The target is a HicA family toxin of a type II toxin-antitoxin system from Campylobacter concisus.

Target sequence: MPYEDRVDKLVKKIRKSIKNVRFDDLKKILEAIGYDCIKRNTGSHHTFRKEGHLPLVIPKANPVNPAYVRIVLEVYDNHTSL

Starting binder: GLSLSEIERLIREIAEELWESYKNWQKRIFREVAEEEIEDDDDDGGDDEDRIERVLKKIEKDIEENRPDILEDMAENLLKILQ

The two are predicted to dock like this:
């Protein structure tokens, strides 16, 4: 399966259920749309940066709080819209 | 043109507005998810507004702890735009 198809499939799966989502799944989605994961602190929070865009700070947890999943889904949706 | 001090003041003002928008955006999503969870959880404990308030208090505290890092990123992006 091509890399882009795997991310799109992952996003479709997550839209159906935002519970029990892994941090690595969100990281894959954000990296696919151009964010870099930057560890500014050694704590639980990870910063995702993309030039010209607001940063995202997401705690590394298993599972990730569903609100952060929704945040990432909104960012993903906006990256494909004009 | 603008002096260096005027550019720095403008960046600070814009970053403060971006910060408030950023904070309100994340609080809105946390509220929406909390409300959806209450609707799906038919066990109404009789303190739904307290549950939402606790969620919003906790996330606002977490967001505020990240403020210096987020403002630094915003200021860096704004400086690049103004150059």
């Amino acid at each position: 399966m091509p890399y882009e198809d795997r991310v799109d499939k992952l996003v479709k799966k997550i839209r159906k259920s935002i519970k029990n989502v892994r941090f690595d799944d969100l990281k894959k989605i954000l990296e696919a749309i151009g964010y870099d994961c930057i560890k500014r602190n050694t704590g639980s929070h990870h910063t995702f940066r993309k030039e010209g865009h607001l940063p995202l700070v997401i705690p590394k947890a298993n599972p990730v709080n569903p609100a952060y999943v929704r945040i990432v889904l909104e960012v993903y949706d906006n990256h494909t819209s004009l | 043109g603008l002096s260096l001090s005027e550019i720095e003041r403008l960046i600070r003002e814009i970053a403060e507005e971006l910060w408030e928008s950023y904070k309100n955006w994340q609080k809105r999503i946390f509220r929406e998810v909390a409300e959806e969870e209450i609707e799906d959880d038919d066990d109404d404990g009789g303190d739904d507004e307290d549950r939402i308030e606790r969620v919003l208090k906790k996330i606002e505290k977490d967001i505020e702890e990240n403020r210096p890092d987020i403002l630094e990123d915003m200021a860096e992006n704004l400086l690049k735009i103004l150059q």

All structures and changes in binding described here are computed predictions, not experimental observations.

The first candidate makes the replacements I29V and V33A in the binder, and computed binding goes down sharply. In the starting design, I29 lies against target A67, R70, I71 and E74, while V33 covers target P66 and A67. The candidate cannot be placed reliably on the target. Both side chains shrink, so the binder's first helix probably loses too much of its hydrophobic grip.

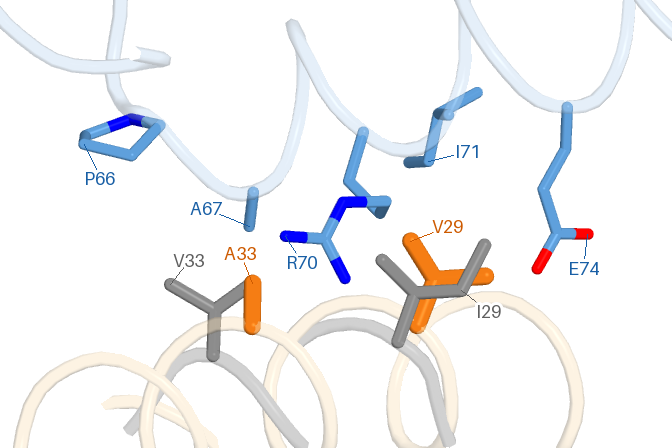
I29V and V33A overlaid on the earlier pose near target P66, A67, R70, I71 and E74, with old side chains gray, new ones orange and target residues blue. These views use one predicted model apiece and draw its polar contacts as dashes; the discussion ignores those that don't recur across predictions.

With V33E and D62K, the candidate is predicted to bind worse than the starting design. Binder E33 keeps valine's contacts with target P66 and A67 and adds a salt bridge to R70, while K62 gives up aspartate's faint contact with target H45. A charge beside nonpolar P66 and A67 may cost more than the bridge returns, though D62K could also be responsible.

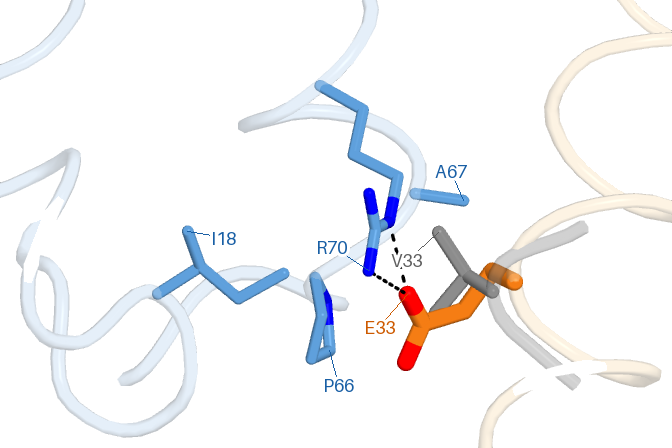
V33E beside target I18, P66, A67 and R70.

Next come I29L and E36Q, and predicted affinity falls steeply. No dependable bound arrangement emerges. Leucine branches differently from isoleucine and may fit poorly against the target helix around A67 and I71, while neutral glutamine cannot reproduce binder E36's salt bridge with target R70.

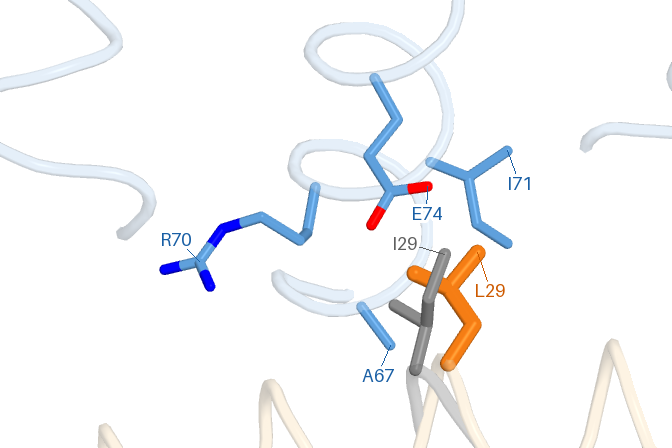
I29L overlaid on the earlier pose, with target A67, R70, I71 and E74.

N66L and D73N leave predicted binding essentially unchanged. Binder L66 rests on target V57, as asparagine did. N73 still touches target P55 but loses aspartate's salt bridges to R40 and R49, and binder I70 slips off target V57. Either those bridges are worth little or the leucine makes up for them.

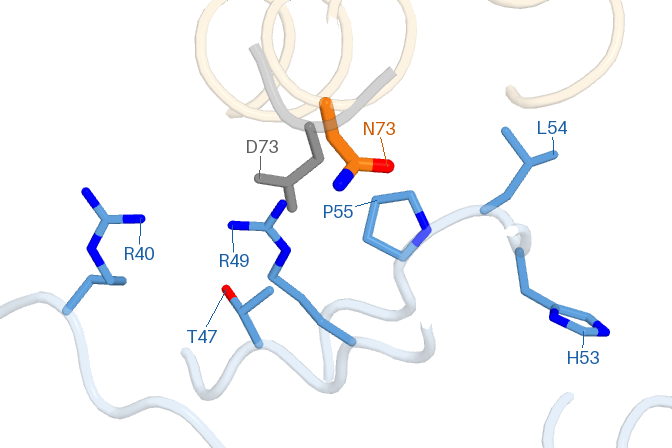
D73N among target R40, T47, R49, H53, L54 and P55.

A candidate with N66H and D73I comes out ahead in the prediction. Binder H66 reaches target H45 as well as V57, and binder D62 also settles against H45. I73 gives up the salt bridges but stays against target R49 and P55, where a nonpolar side chain plausibly suits the proline ring and the hydrocarbon part of arginine. The gain belongs to the pair, and this candidate becomes the working design.

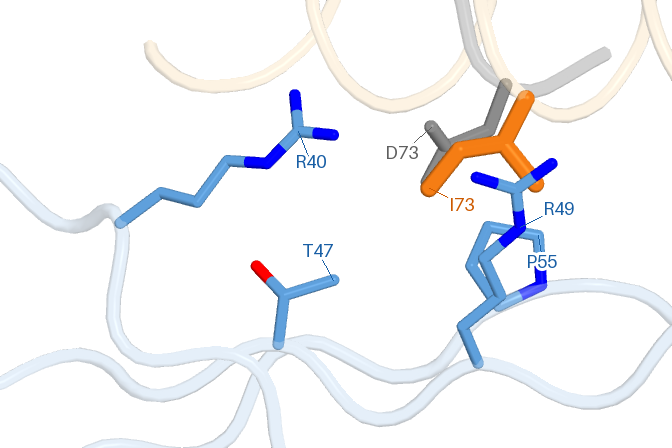
D73I with target R40, T47, R49 and P55.

After D62K and E72R, predicted binding is greatly reduced. In the working design, binder D62 hydrogen-bonds to target H45, and lysine loses that contact. Position 72 has no lasting contact with either side chain. The salt bridge from binder K80 to target E51 also disappears, although a few contacts form elsewhere. Both replacements reverse a negative charge, which may be unwelcome near this lysine- and arginine-rich target.

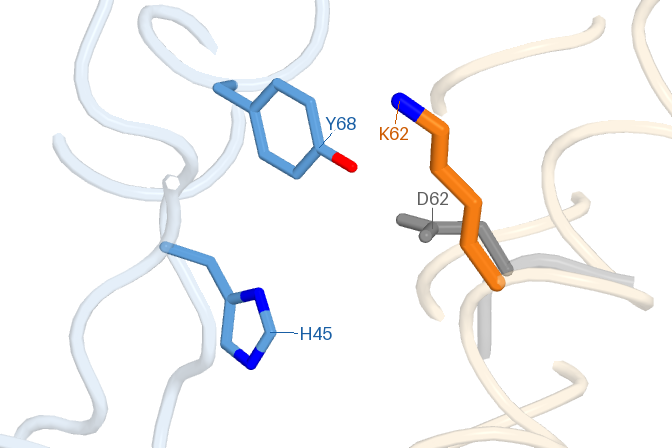
D62K near target H45 and Y68.

R28Y with I73L puts the candidate far behind in the prediction. Tyrosine loses binder R28's salt bridge to target E74 and finds no new partner. L73 keeps target R49 and P55 and extends to I38 and R40, while binder K80 again parts from target E51. The lost charge pairs are a likely cause, though leucine's wider reach is not necessarily a better fit.

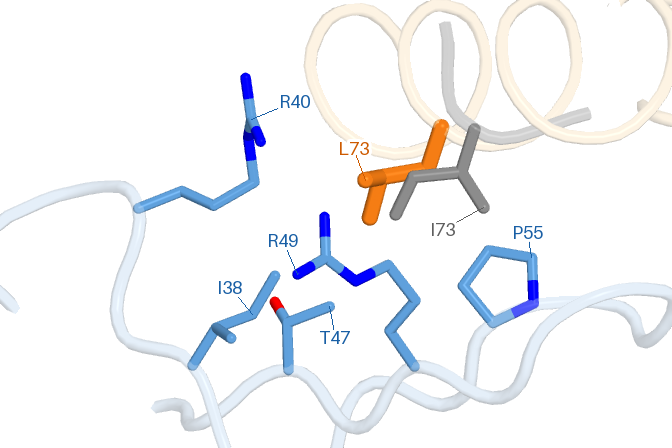
I73L against target I38, R40, T47, R49 and P55.

The next candidate carries Q26E and F30L and is predicted to bind much worse. In the working design, Q26 touches target I71, and the F30 ring lies on target A67 and Y68. After the replacements, the binder's position is uncertain. A charge beside I71 and the loss of the ring could each disturb this hydrophobic patch.

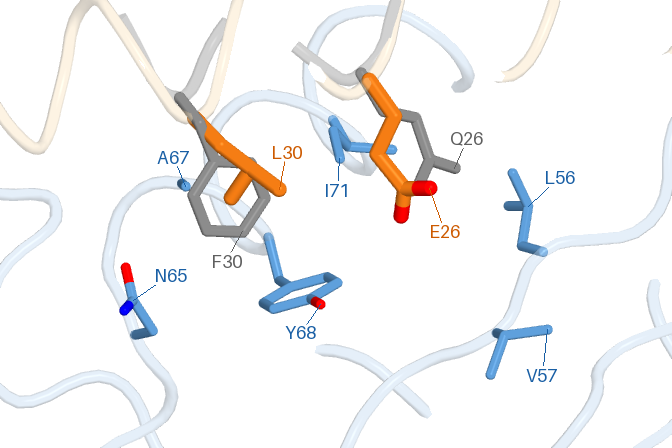
F30L and Q26E with target L56, V57, N65, A67, Y68 and I71.

Pairing F30L with I73K makes predicted affinity fall a long way, again without a trustworthy bound structure. Lysine would put a positive charge beside target R49, where isoleucine fitted. F30L is common to this candidate and the previous one, which casts suspicion on removing the ring but does not isolate its effect.

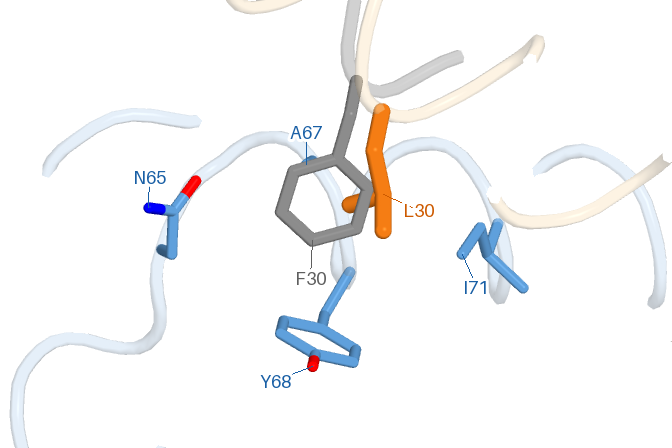
F30L near target N65, A67, Y68 and I71.

With Q26Y and D69N, computed binding stays about level. Binder Y26 keeps the contact with target I71, adds Y68 and hydrogen-bonds to the backbone of V57. N69 exchanges a marginal contact with target R40 for a hydrogen bond to T47. Binder D62 loses its hold on target H45, however, which may cancel these gains. Neither replacement is kept.

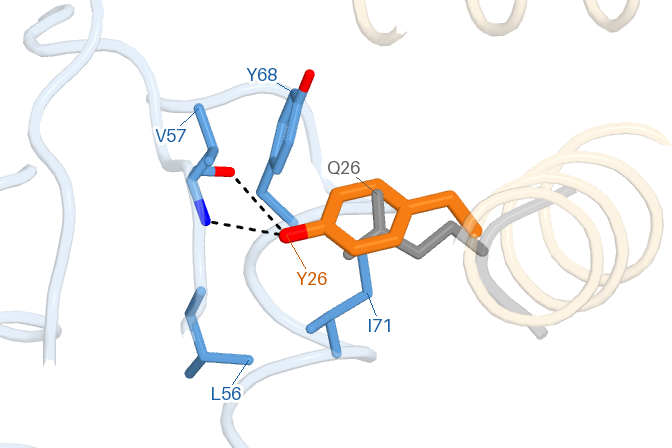
Q26Y beside target L56, V57, Y68 and I71.

F30V and D40E send computed binding far down. Binder E40 preserves aspartate's salt bridge to target K19. V30 still touches target A67 but no longer reaches Y68, and binder I29 comes away from A67. Since the change at 40 is conservative, the missing ring is the likelier cause, in keeping with both F30L candidates.

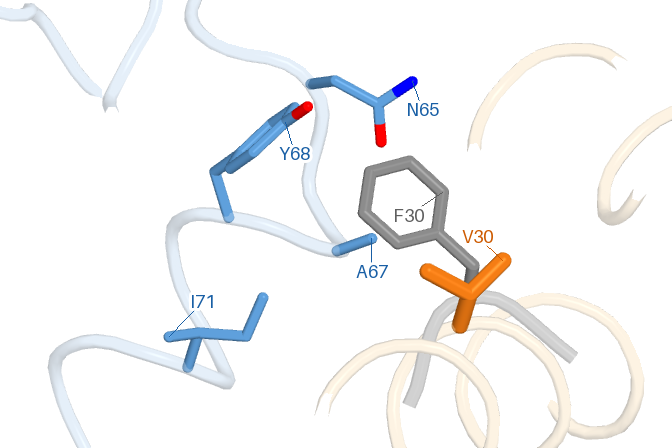
F30V with target N65, A67, Y68 and I71.

Predicted affinity barely moves with N77L and K80R. Binder N77 hydrogen-bonds to the backbone of target G52 and H53, whereas leucine makes nonpolar contact with G52 and L54. R80 only grazes target E51, where lysine formed a salt bridge. This loop seems to accept a trade of polar for hydrophobic contact, and the working design stays as it is.

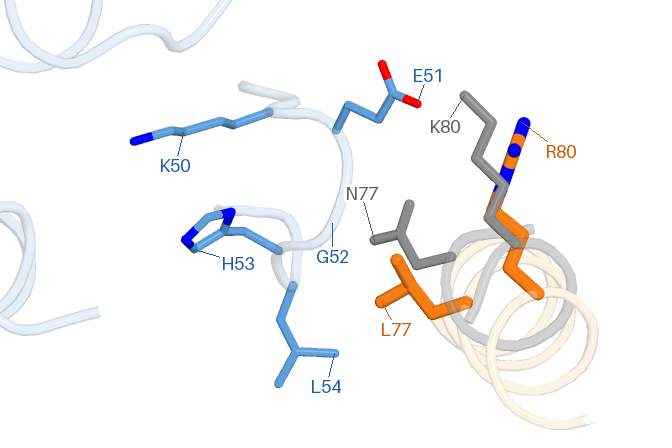
N77L and K80R along target K50, E51, G52, H53 and L54.

E37H together with H66F brings no real change in predicted binding. Position 37 loses only a glancing contact with target P66. Binder F66 lies on target H45 and V57 just as histidine does, suggesting that either ring can serve. Binder Y22 shifts from target L54 and P55 toward L56 and V57. These replacements are not carried forward.

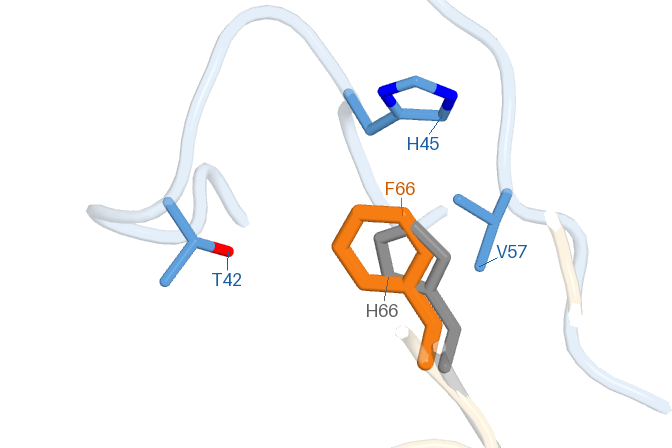
H66F near target T42, H45 and V57.

For W25H and F30L, predicted binding is heavily reduced. In the working design, W25 spans target L56, I71 and V75 and hydrogen-bonds to E74. The candidate has no convincing placement on the target. Histidine probably covers too little of that nonpolar surface, but F30L has accompanied large losses before, so the share due to W25H is unknown.

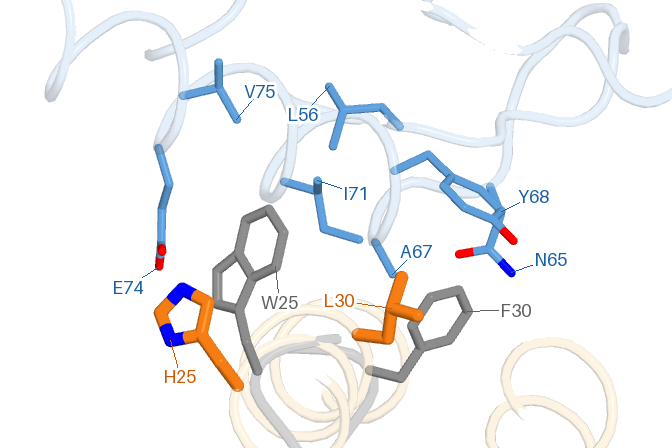
F30L and W25H overlaid on the earlier pose, with target L56, N65, A67, Y68, I71, E74 and V75.

The candidate with D40G and N77D comes out even with the working design in the prediction. Glycine gives up the salt bridge to target K19, while D77 trades asparagine's hydrogen bonds to the target loop for a salt bridge to R49. A few first-helix contacts also shift or disappear. Gains and losses appear to balance, and neither replacement is retained.

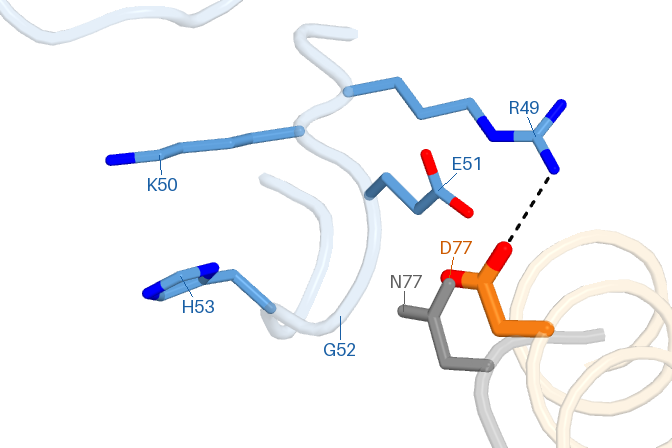
N77D beside target R49, K50, E51, G52 and H53.

With E53Q and D69I, predicted affinity rises. Binder position 53 stays clear of the target before and after, and position 69 merely goes from brushing target R40 to brushing T47. The contacts do not explain the gain. Isoleucine may suit the binder's helix better than aspartate does, but the pair is not separated. This candidate becomes the working design.

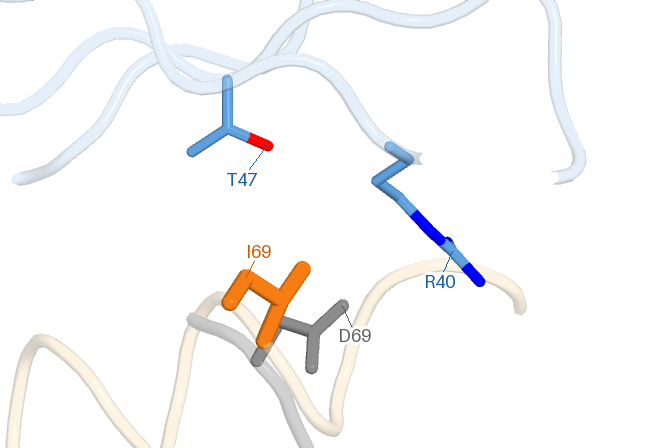
D69I near target R40 and T47.

W25R and D62N leave the candidate far behind in the prediction. Binder R25 hydrogen-bonds to the backbone of target P55 but abandons tryptophan's contacts with L56, I71, E74 and V75. N62 only skims target H45 and Y68, to which aspartate hydrogen-bonds in the working design. Binder Y22 and Q26 lose contacts too. Uncovering the hydrophobic patch is a likely cause, with the weakened hydrogen bonding possibly adding to it.

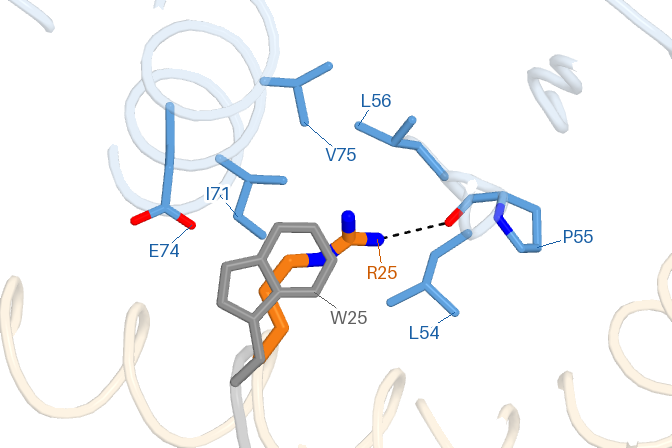
W25R among target L54, P55, L56, I71, E74 and V75.

The best design overall carries E53Q, N66H, D69I and D73I. It is predicted to bind far better than the starting design, and its interface is modelled with confidence.

Final binder: GLSLSEIERLIREIAEELWESYKNWQKRIFREVAEEEIEDDDDDGGDDEDRIQRVLKKIEKDIEEHRPIILEIMAENLLKILQ

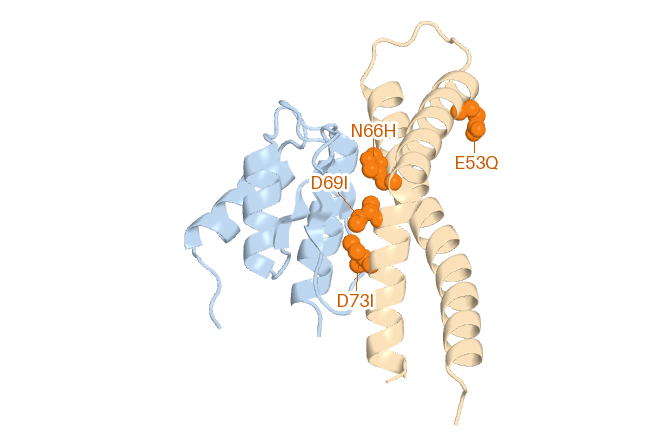
The whole final complex, with the target pale blue, the binder pale orange and side chains that differ from the start as orange spheres.

Against this target, the predictions favor a bulky hydrophobic face on the binder's first helix: tryptophan at 25 over target L56, I71 and V75, isoleucine at 29 against the target helix, and phenylalanine at 30 on target A67 and Y68. Every candidate that alters one of these has much weaker predicted binding, although always alongside another replacement. Binder Y22 and V33 extend this face, and R28 and E36 flank it with salt bridges to target E74 and R70.

On the second helix, the predictions favor a ring at 66 against target H45 and V57, together with isoleucine at 73 against target R49 and P55. They also favor aspartate at 62 for hydrogen bonds to target H45 and Y68, and the pairing of Q53 with I69, for reasons that remain unclear. Binder I70 and M74 cover the target stretch from L54 to V57, while positions 26, 40, 77 and 80 appear more tolerant of change. The changes to avoid, on these predictions, are shrinking or charging the hydrophobic face, removing its flanking salt bridges and placing lysine at 62 or 73.